# Minibinder variants against a Lactobacillales minor capsid protein

Target, the minor capsid protein from Lactobacillales: MLHVKVEKGSVDRKLSVVNINSALYYMTAQMHPDMNLYAPKRQGNLRDKSFVNKNRITYTVPYAKPQFRGMVNGSRIKNYTTPGTSRRWDLRAKANHMNAWRKAFIKGGNL

Starting binder: DNSHEIDFGNIQKKVKVSPLKEVILEELEKLKKKYERRLEESESEELREGYRERIKAIERAIEKIKNLKGSPEEKRKKIKETIKNLN

Structure prediction before any mutation:
Amino acid sequence: MLHVKVEKGSVDRKLSVVNINSALYYMTAQMHPDMNLYAPKRQGNLRDKSFVNKNRITYTVPYAKPQFRGMVNGSRIKNYTTPGTSRRWDLRAKANHMNAWRKAFIKGGNL
Amino acid sequence: DNSHEIDFGNIQKKVKVSPLKEVILEELEKLKKKYERRLEESESEELREGYRERIKAIERAIEKIKNLKGSPEEKRKKIKETIKNLN
Repeated sequence: MLHVKVEKGSVDRKLSVVNINSALYYMTAQMHPDMNLYAPKRQGNLRDKSFVNKNRITYTVPYAKPQFRGMVNGSRIKNYTTPGTSRRWDLRAKANHMNAWRKAFIKGGNL
Repeated sequence: DNSHEIDFGNIQKKVKVSPLKEVILEELEKLKKKYERRLEESESEELREGYRERIKAIERAIEKIKNLKGSPEEKRKKIKETIKNLN
């Protein structure tokens, strides 16, 4: 049986920590505005006071988590006033923008 | 790590959305086609056998990556291991 080596340098480069971190950032930077299309608007602070750092999207207002989960003190939130917004706006955005996120990941990681 | 996080200040929530598997599979297919072209163009049987073995190794890696189970983080580690062990 032949023991051969595959010229896999291009794959190894794409798997580097630097390329993966860049890909994650660029994808996250695209996810942020796409997710905010579906995030509850209210006074606008949920969206406007959110930001991206590396692979993280941070929502700073105290009501962000119950709005995201759709629950307050064990009770379901029933009224999302802005049309097209809801709980789990990450899932709504994923359903409609995954191709754009894949492209941002590939471009951002130089993949 | 190849995951994304949604942070609410007090508690962090990770969003596991990563196209890494698809990207690596696409790159492995390109690499396989490169060796298939070299095989077609080669006249030396020694070189041809070496290219066949490289193609087989790449095919095994593709199949292993396609069948990965687990979280995106677990899959990323197994992908890196599979590529490291390709040789």

All structures and binding outcomes here were computed, and none was measured experimentally.

## The binder's N-terminal region and outer helices

The starting binder, which was the first reference, was changed by F8H, with no net effect on predicted binding. F8, at the beginning of helix 1, had rested against target Y59, A64, K65 and F68. The more polar histidine only grazed target P62, K65 and P66. The pose shifted, and binder H4 left target L24 and M27 while binder D7 gained a salt bridge to target K65, so gains may have offset losses. F8 was retained.

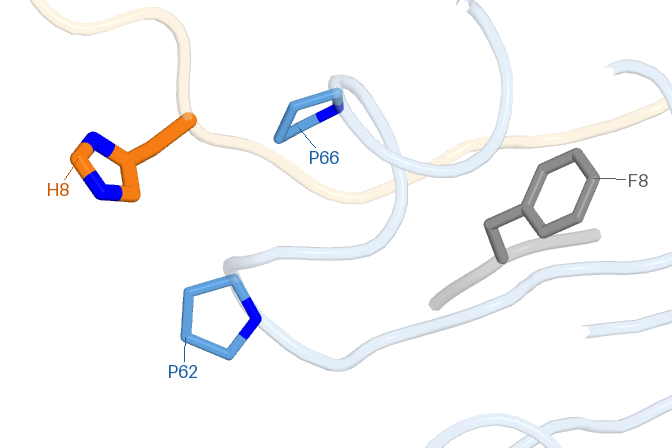
F8H near target P62 and P66, with the old binder laid onto the new pose, the old side chain gray, the new one orange and target residues blue. The close-ups each come from a single predicted structure, whose polar contacts are dashed; the text counts only contacts that most of the models share.

The model suggested that E49I left affinity about where it was. Glutamate and isoleucine at this helix 2 position both lay against target L2, so the more hydrophobic side chain found no new partner. Elsewhere, binder E26 lost its salt bridge to target R102. The reference was unchanged.

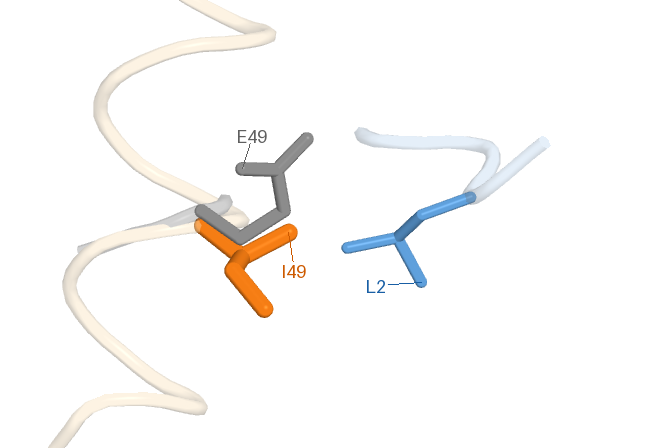
E49I beside target L2, with the old binder laid onto the new pose.

With I6K, predicted affinity rose, and this variant became the reference. I6, on the binder's strand, had nestled among target M35, Y59, F68 and D90. Lysine left that largely hydrophobic site and made a backbone hydrogen bond to target K65. In the shifted pose, binder F8 met target P62 and P66, and binder D7 hydrogen-bonded to the backbone of target N73. The benefit probably reflected this rearrangement more than the lysine side chain itself.

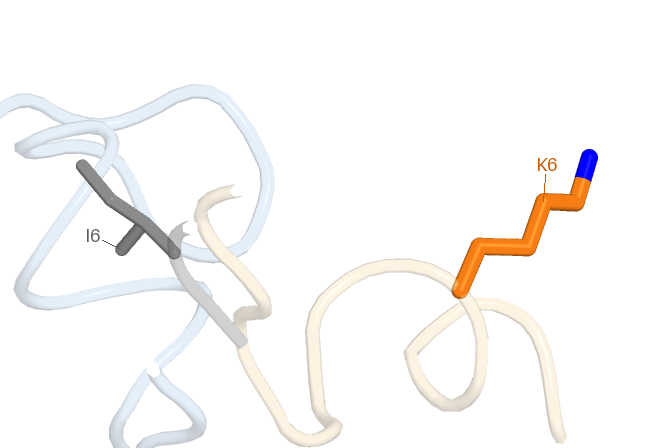
I6K, with the old binder laid onto the new pose and no target residue near enough to draw.

Modelled binding after G9W+K14R+A57V remained comparable. Binder G9 in helix 1 had made backbone hydrogen bonds with target P62 and K65, which tryptophan exchanged for contact with target F68. Binder K14 had sat close to the like-charged target R56, whereas arginine had no steady partner. Binder position 57 only brushed target V6 either way. None of these mutations was kept.

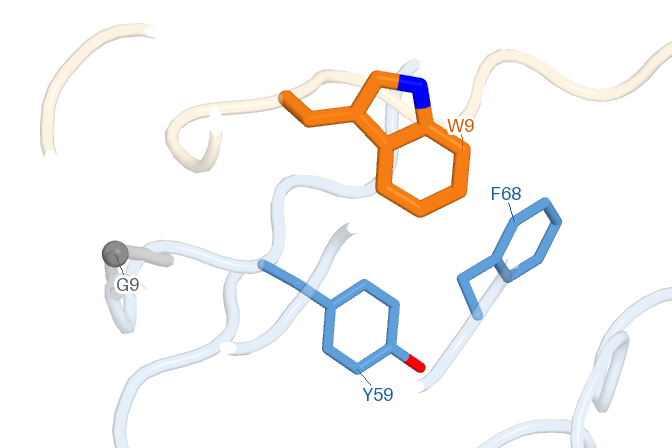
G9W near target Y59 and F68, with the old binder laid onto the new pose.

The binder was changed by K80W, and predicted binding was impaired. Both side chains lay against target L15 from helix 3, while binder N87 lost its hydrogen bond to the backbone of target V6. The bulky ring may have disturbed the seating of that helix, though the local contacts did not show how. K80 stayed.

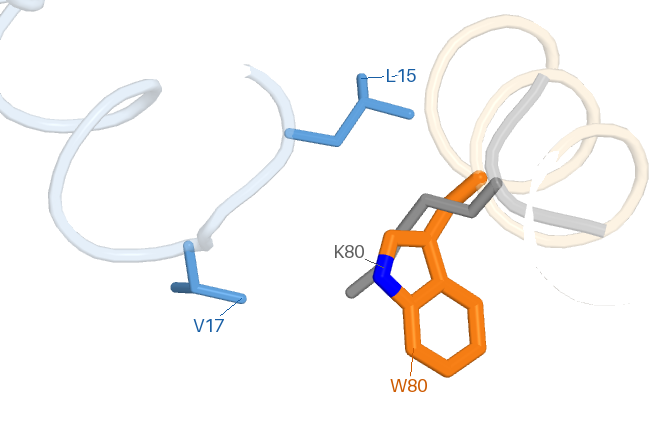
K80W beside target L15 and V17.

The model indicated that Q12D left affinity much the same. Binder Q12 in helix 1 had hydrogen-bonded to target R56 and T58. Aspartate kept the T58 bond and formed a salt bridge with R56, but binder V15 lost contact with target M27. The charge pair apparently offered little over the neutral bond, and it was not adopted.

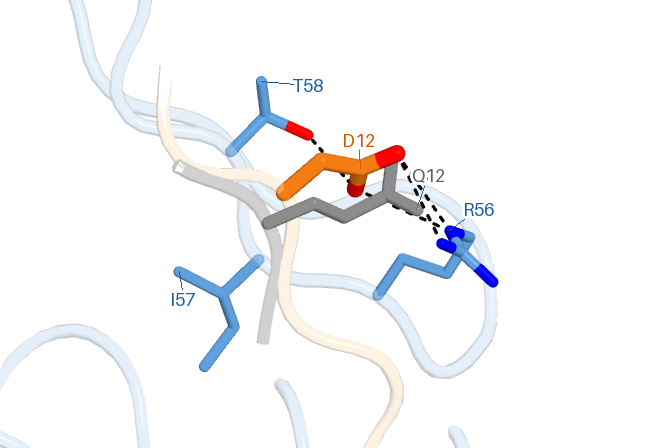
Q12D with target R56, I57 and T58.

With H4N, predicted affinity held steady. In this pose, histidine and asparagine on the binder's strand both only skimmed target N73, so there was probably little to gain or lose. Binder F8 picked up contact with target Y63, and the I6K variant remained the reference.

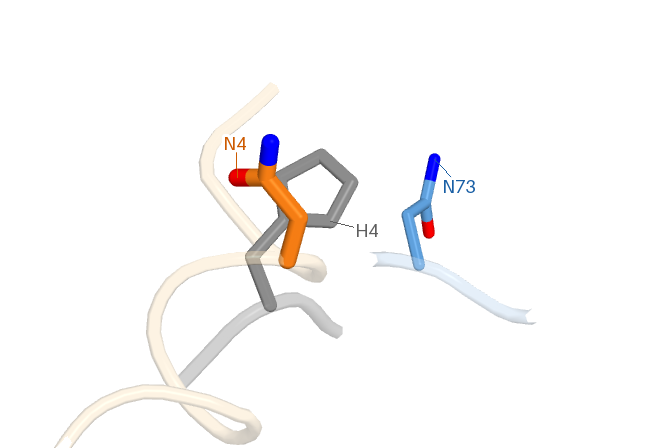
H4N near target N73.

## The helical face and the adjoining strand

Predicted binding after F8L+K14E+P19L improved, giving a new reference with a shifted pose. Binder F8 had lain against target P62, P66 and V72, whereas leucine settled among the hydrophobic target residues M31, M35 and I57. Binder position 14 exchanged its like-charged neighbour, target R56, for a salt bridge with target K94. Binder L19 kept proline's contacts with target R102 and F105 and added I106, and leucine generally suits a helix better. All of these helix 1 changes were plausible contributors, but none was tested alone.

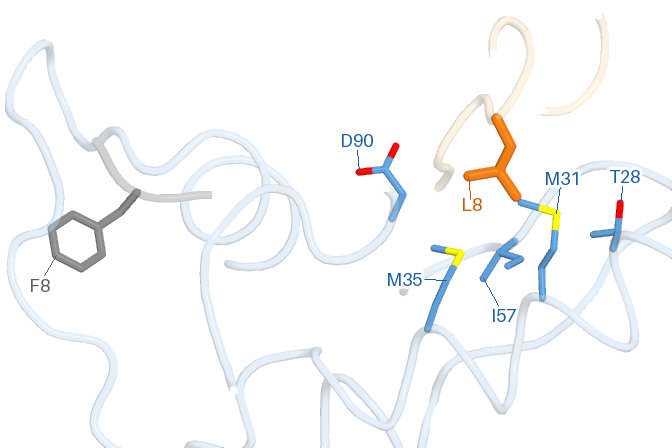
F8L among target T28, M31, M35, I57 and D90, with the old binder laid onto the new pose.

The binder was changed by L19D+Y35D+R54W, and a large impairment of predicted binding followed. Binder D19 gave up target R102, F105 and I106 for a salt bridge with target K94. Binder D35 lost tyrosine's contact with target V6 and its hydrogen bond to the backbone of target E7. On helix 2, W54 touched target V6, K8 and V11 but lacked arginine's bond to the backbone of target K5. The binder took a different pose, perhaps because several anchors went at once, and the variant was dropped.

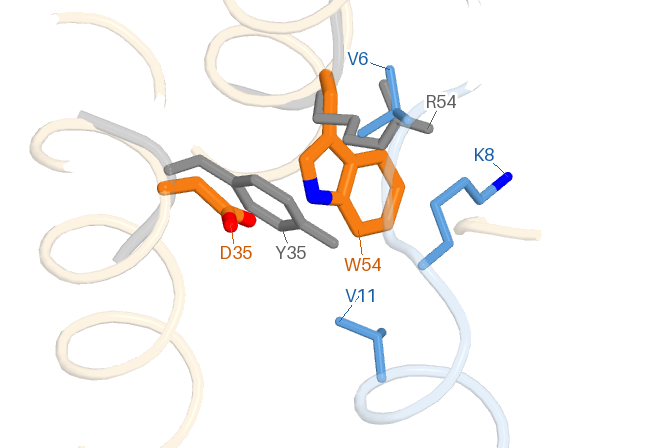
R54W and Y35D with target V6, K8 and V11, with the old binder laid onto the new pose.

The model suggested that K6I left affinity higher than before, and this reversion was carried forward. Binder K6 had by now paired its backbone with target I57 and lain against target Y59 and F68. Isoleucine kept those contacts and added target M35, W89 and D90, while binder N2, S3 and H4 gained contact with target P62, T60 and A64, respectively. Since the opposite mutation had helped earlier, the preference seemed to depend on context: with L8, E14 and L19 in the binder, a branched hydrophobic residue apparently filled this site better.

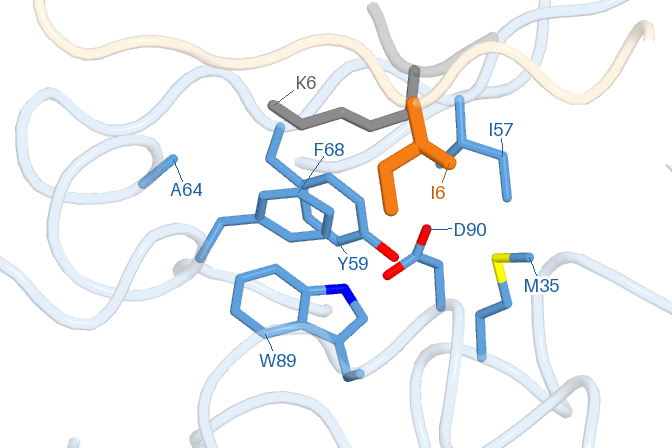
K6I among target M35, I57, Y59, F68, W89 and D90.

## Strand position 4 and the binder's C-terminal end

With H4Y+G9T+L86M, computed affinity rose, and the variant became the reference. Like histidine, binder Y4 paired its backbone with target Y59 and lay against target A64, K65 and F68. Binder T9 had no steady contact where glycine had grazed target N55, and binder M86 kept leucine's contacts with target V6 and K8. Elsewhere, hydrogen bonds appeared from binder Q12 to the backbone of target N55 and from binder Y35 to target E7. The contacts did not single out a responsible mutation.

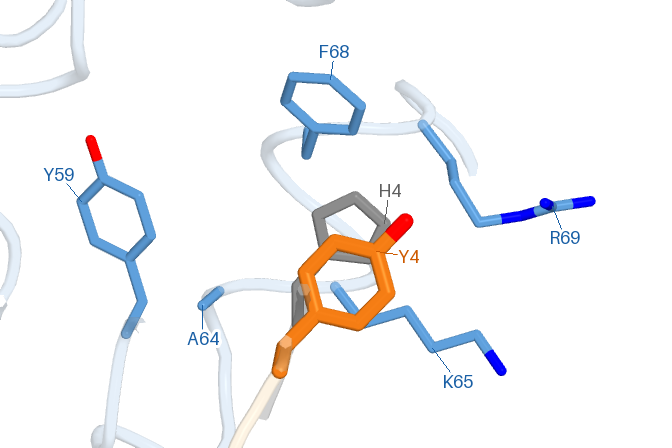
H4Y beside target Y59, A64, K65, F68 and R69.

Predicted binding after Y4F+L31A+N87Q deteriorated, so the reference stood. Binder F4 preserved tyrosine's contacts. In helix 1, however, A31 no longer reached target V6, E7 and K8. At the binder's C-terminus, Q87 only brushed target H3 and V4, losing asparagine's contact with target K5 and its hydrogen bond to the backbone of target V6. A looser hold on the target's N-terminal segment was the likeliest explanation, although the mutations were not separated.

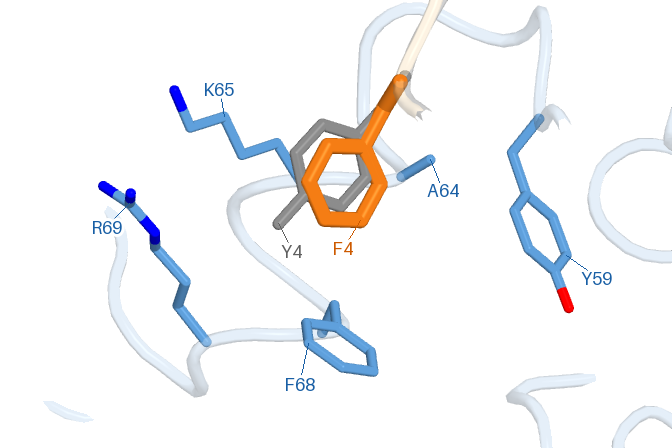
Y4F with target Y59, A64, K65, F68 and R69.

The binder was changed by Y4E+L8A+E46K, and modelled binding was severely impaired. Binder E4 kept the strand's contacts and even added a salt bridge to target R69. Binder A8 still touched target M31 but lost M35 and I57, and position 46 on helix 2 had no lasting contact in either form. An underfilled hydrophobic site, a charge beside target F68, or both could have been responsible. The variant was set aside.

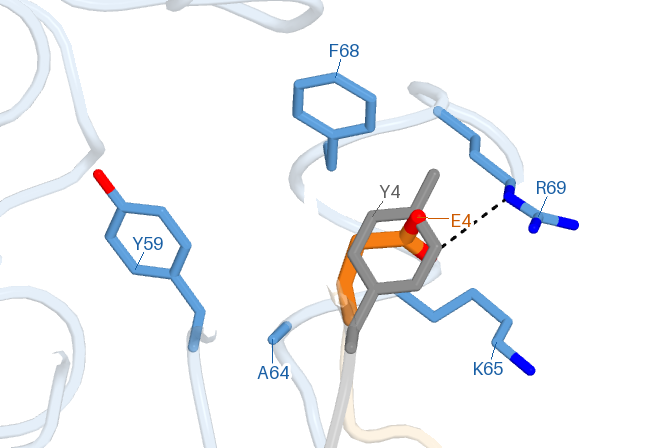
Y4E near target Y59, A64, K65, F68 and R69.

The model indicated that Y4H+R76E+M86L left affinity higher, making this the reference. Binder H4 had the same partners as tyrosine, and binder L86 kept target K8 but not V6. On helix 3, E76 lightly touched target I20, where arginine had made no steady contact. Binder L8 also regained a backbone hydrogen bond with target N55. These small differences did not clearly explain the gain. With binder positions 4 and 86 restored, G9T+R76E was the net change since the K6I variant, so neither Y4 nor M86 was needed to surpass it.

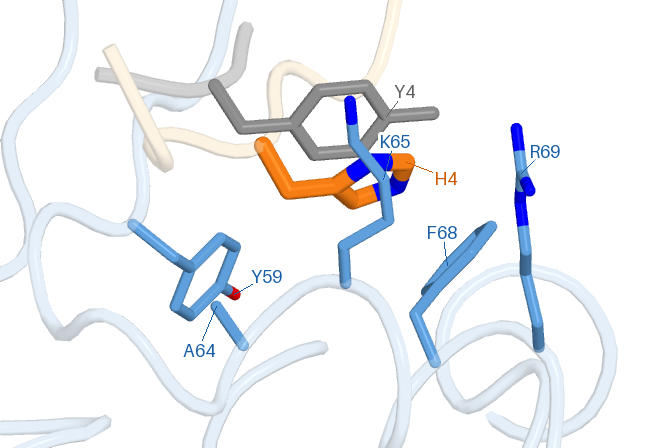
Y4H beside target Y59, A64, K65, F68 and R69.

## Side chains along the strand and helical bundle

With E5I+R54M+I79M, expected affinity held steady. On the binder's strand, I5 still lay against target R56 and T58 but could not form glutamate's salt bridge to R56. Binder M54 stayed against target V4 and V6 without arginine's hydrogen bond to the backbone of target K5, and binder M79 met target L15 more loosely than isoleucine had. Nonpolar contact may have made up for the missing polar bonds. The reference was retained.

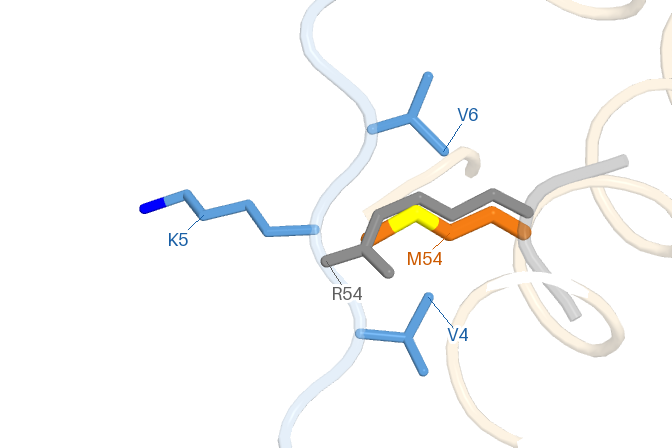
R54M alongside target V4, K5 and V6.

Computed binding after H4L+L19A+L31I remained comparable. Binder L4 kept the backbone pairing and extended its side-chain contacts to target Y59 and W89. Binder A19 held target F105 and I106 but lost R102, while binder I31 kept only target K8 of leucine's partners. Gains on the strand may have balanced losses along helix 1, and the mutations were not carried forward.

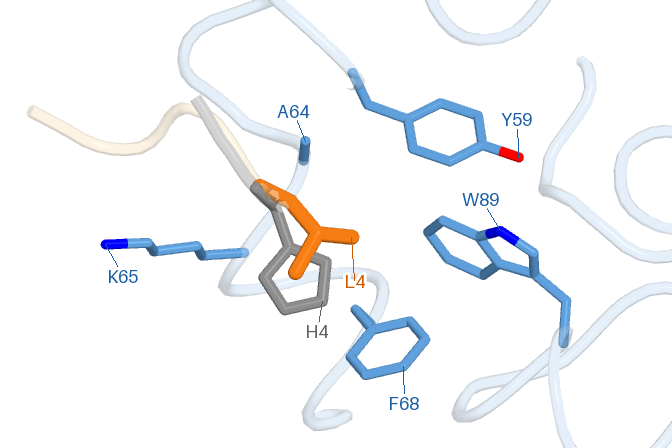
H4L among target Y59, A64, K65, F68 and W89.

With D7W+V15L+I24W, predicted affinity fell sharply, and the reference stood. Binder W7 leaned on target R56, which aspartate had only grazed. In helix 1, binder L15 kept target M27 but exchanged R102 and F105 for M98, and binder W24 met target V11 and L15 as isoleucine had. On the strand, binder H4 lost target F68, and binder I6 lost target M35 and D90. The added bulk may have pushed the strand out of place, but no single mutation could be blamed.

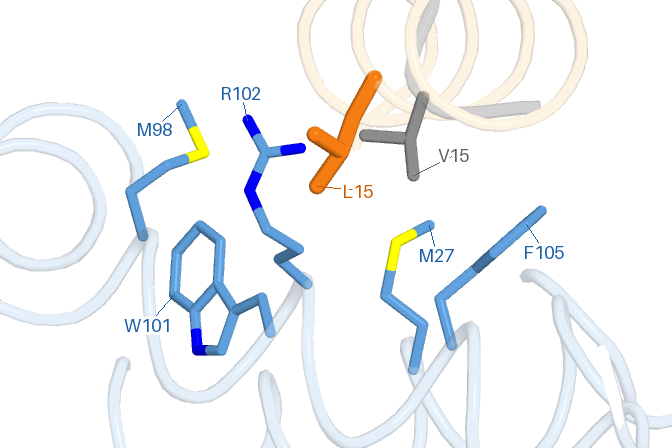
V15L among target M27, M98, W101, R102 and F105.

## The whole interface

The best design was the Y4H+R76E+M86L variant. It differed from the starting binder by F8L+G9T+K14E+P19L+R76E and was predicted to bind far better, with a confidently modelled interface.

Final binder: DNSHEIDLTNIQKEVKVSLLKEVILEELEKLKKKYERRLEESESEELREGYRERIKAIERAIEKIKNLKGSPEEKEKKIKETIKNLN

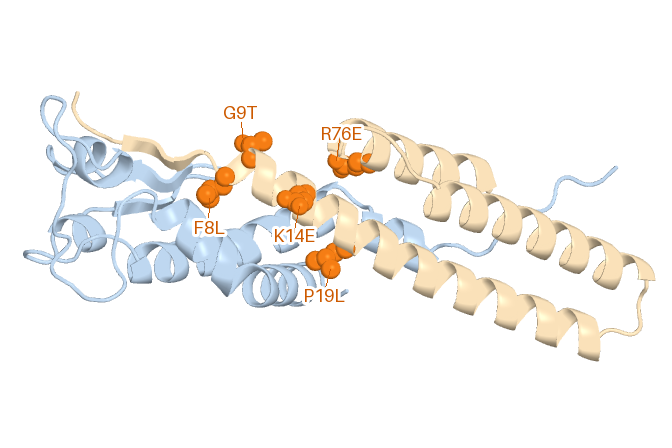
The final complex, with the target pale blue, the binder pale orange and side chains that differ from the start as orange spheres.

The predictions favored a binder strand whose backbone paired with target Y59 and I57, together with aliphatic side chains in the neighbouring hydrophobic surface. In the final pose, binder I6 lay against target M35, Y59, F68 and W89, and binder L8 against target M31, M35 and I57. Binder position 4 was more tolerant, with histidine, tyrosine and leucine all appearing in well-ranked variants. Along helix 1, the favored combination placed an acidic E14 opposite target K94, a compact V15 against target M27 and F105, and a nonpolar residue at position 19 against target F105 and I106.

At the target's N-terminal segment, the predictions favored a sizeable aliphatic residue at binder position 31, with binder Y35 and N87 hydrogen-bonding to the target backbone. Binder R54 made a similar bond, although methionine was tolerated there in one combination.

The predictions argued against tryptophan at binder position 80. They also disfavored combinations that shrank binder L8 or L31 to alanine, put aspartate at positions 19 and 35, or enlarged positions 7, 15 and 24, though those warnings came from grouped mutations. A new salt bridge did not rescue the variants that gave up hydrophobic contacts through L8A or L19D.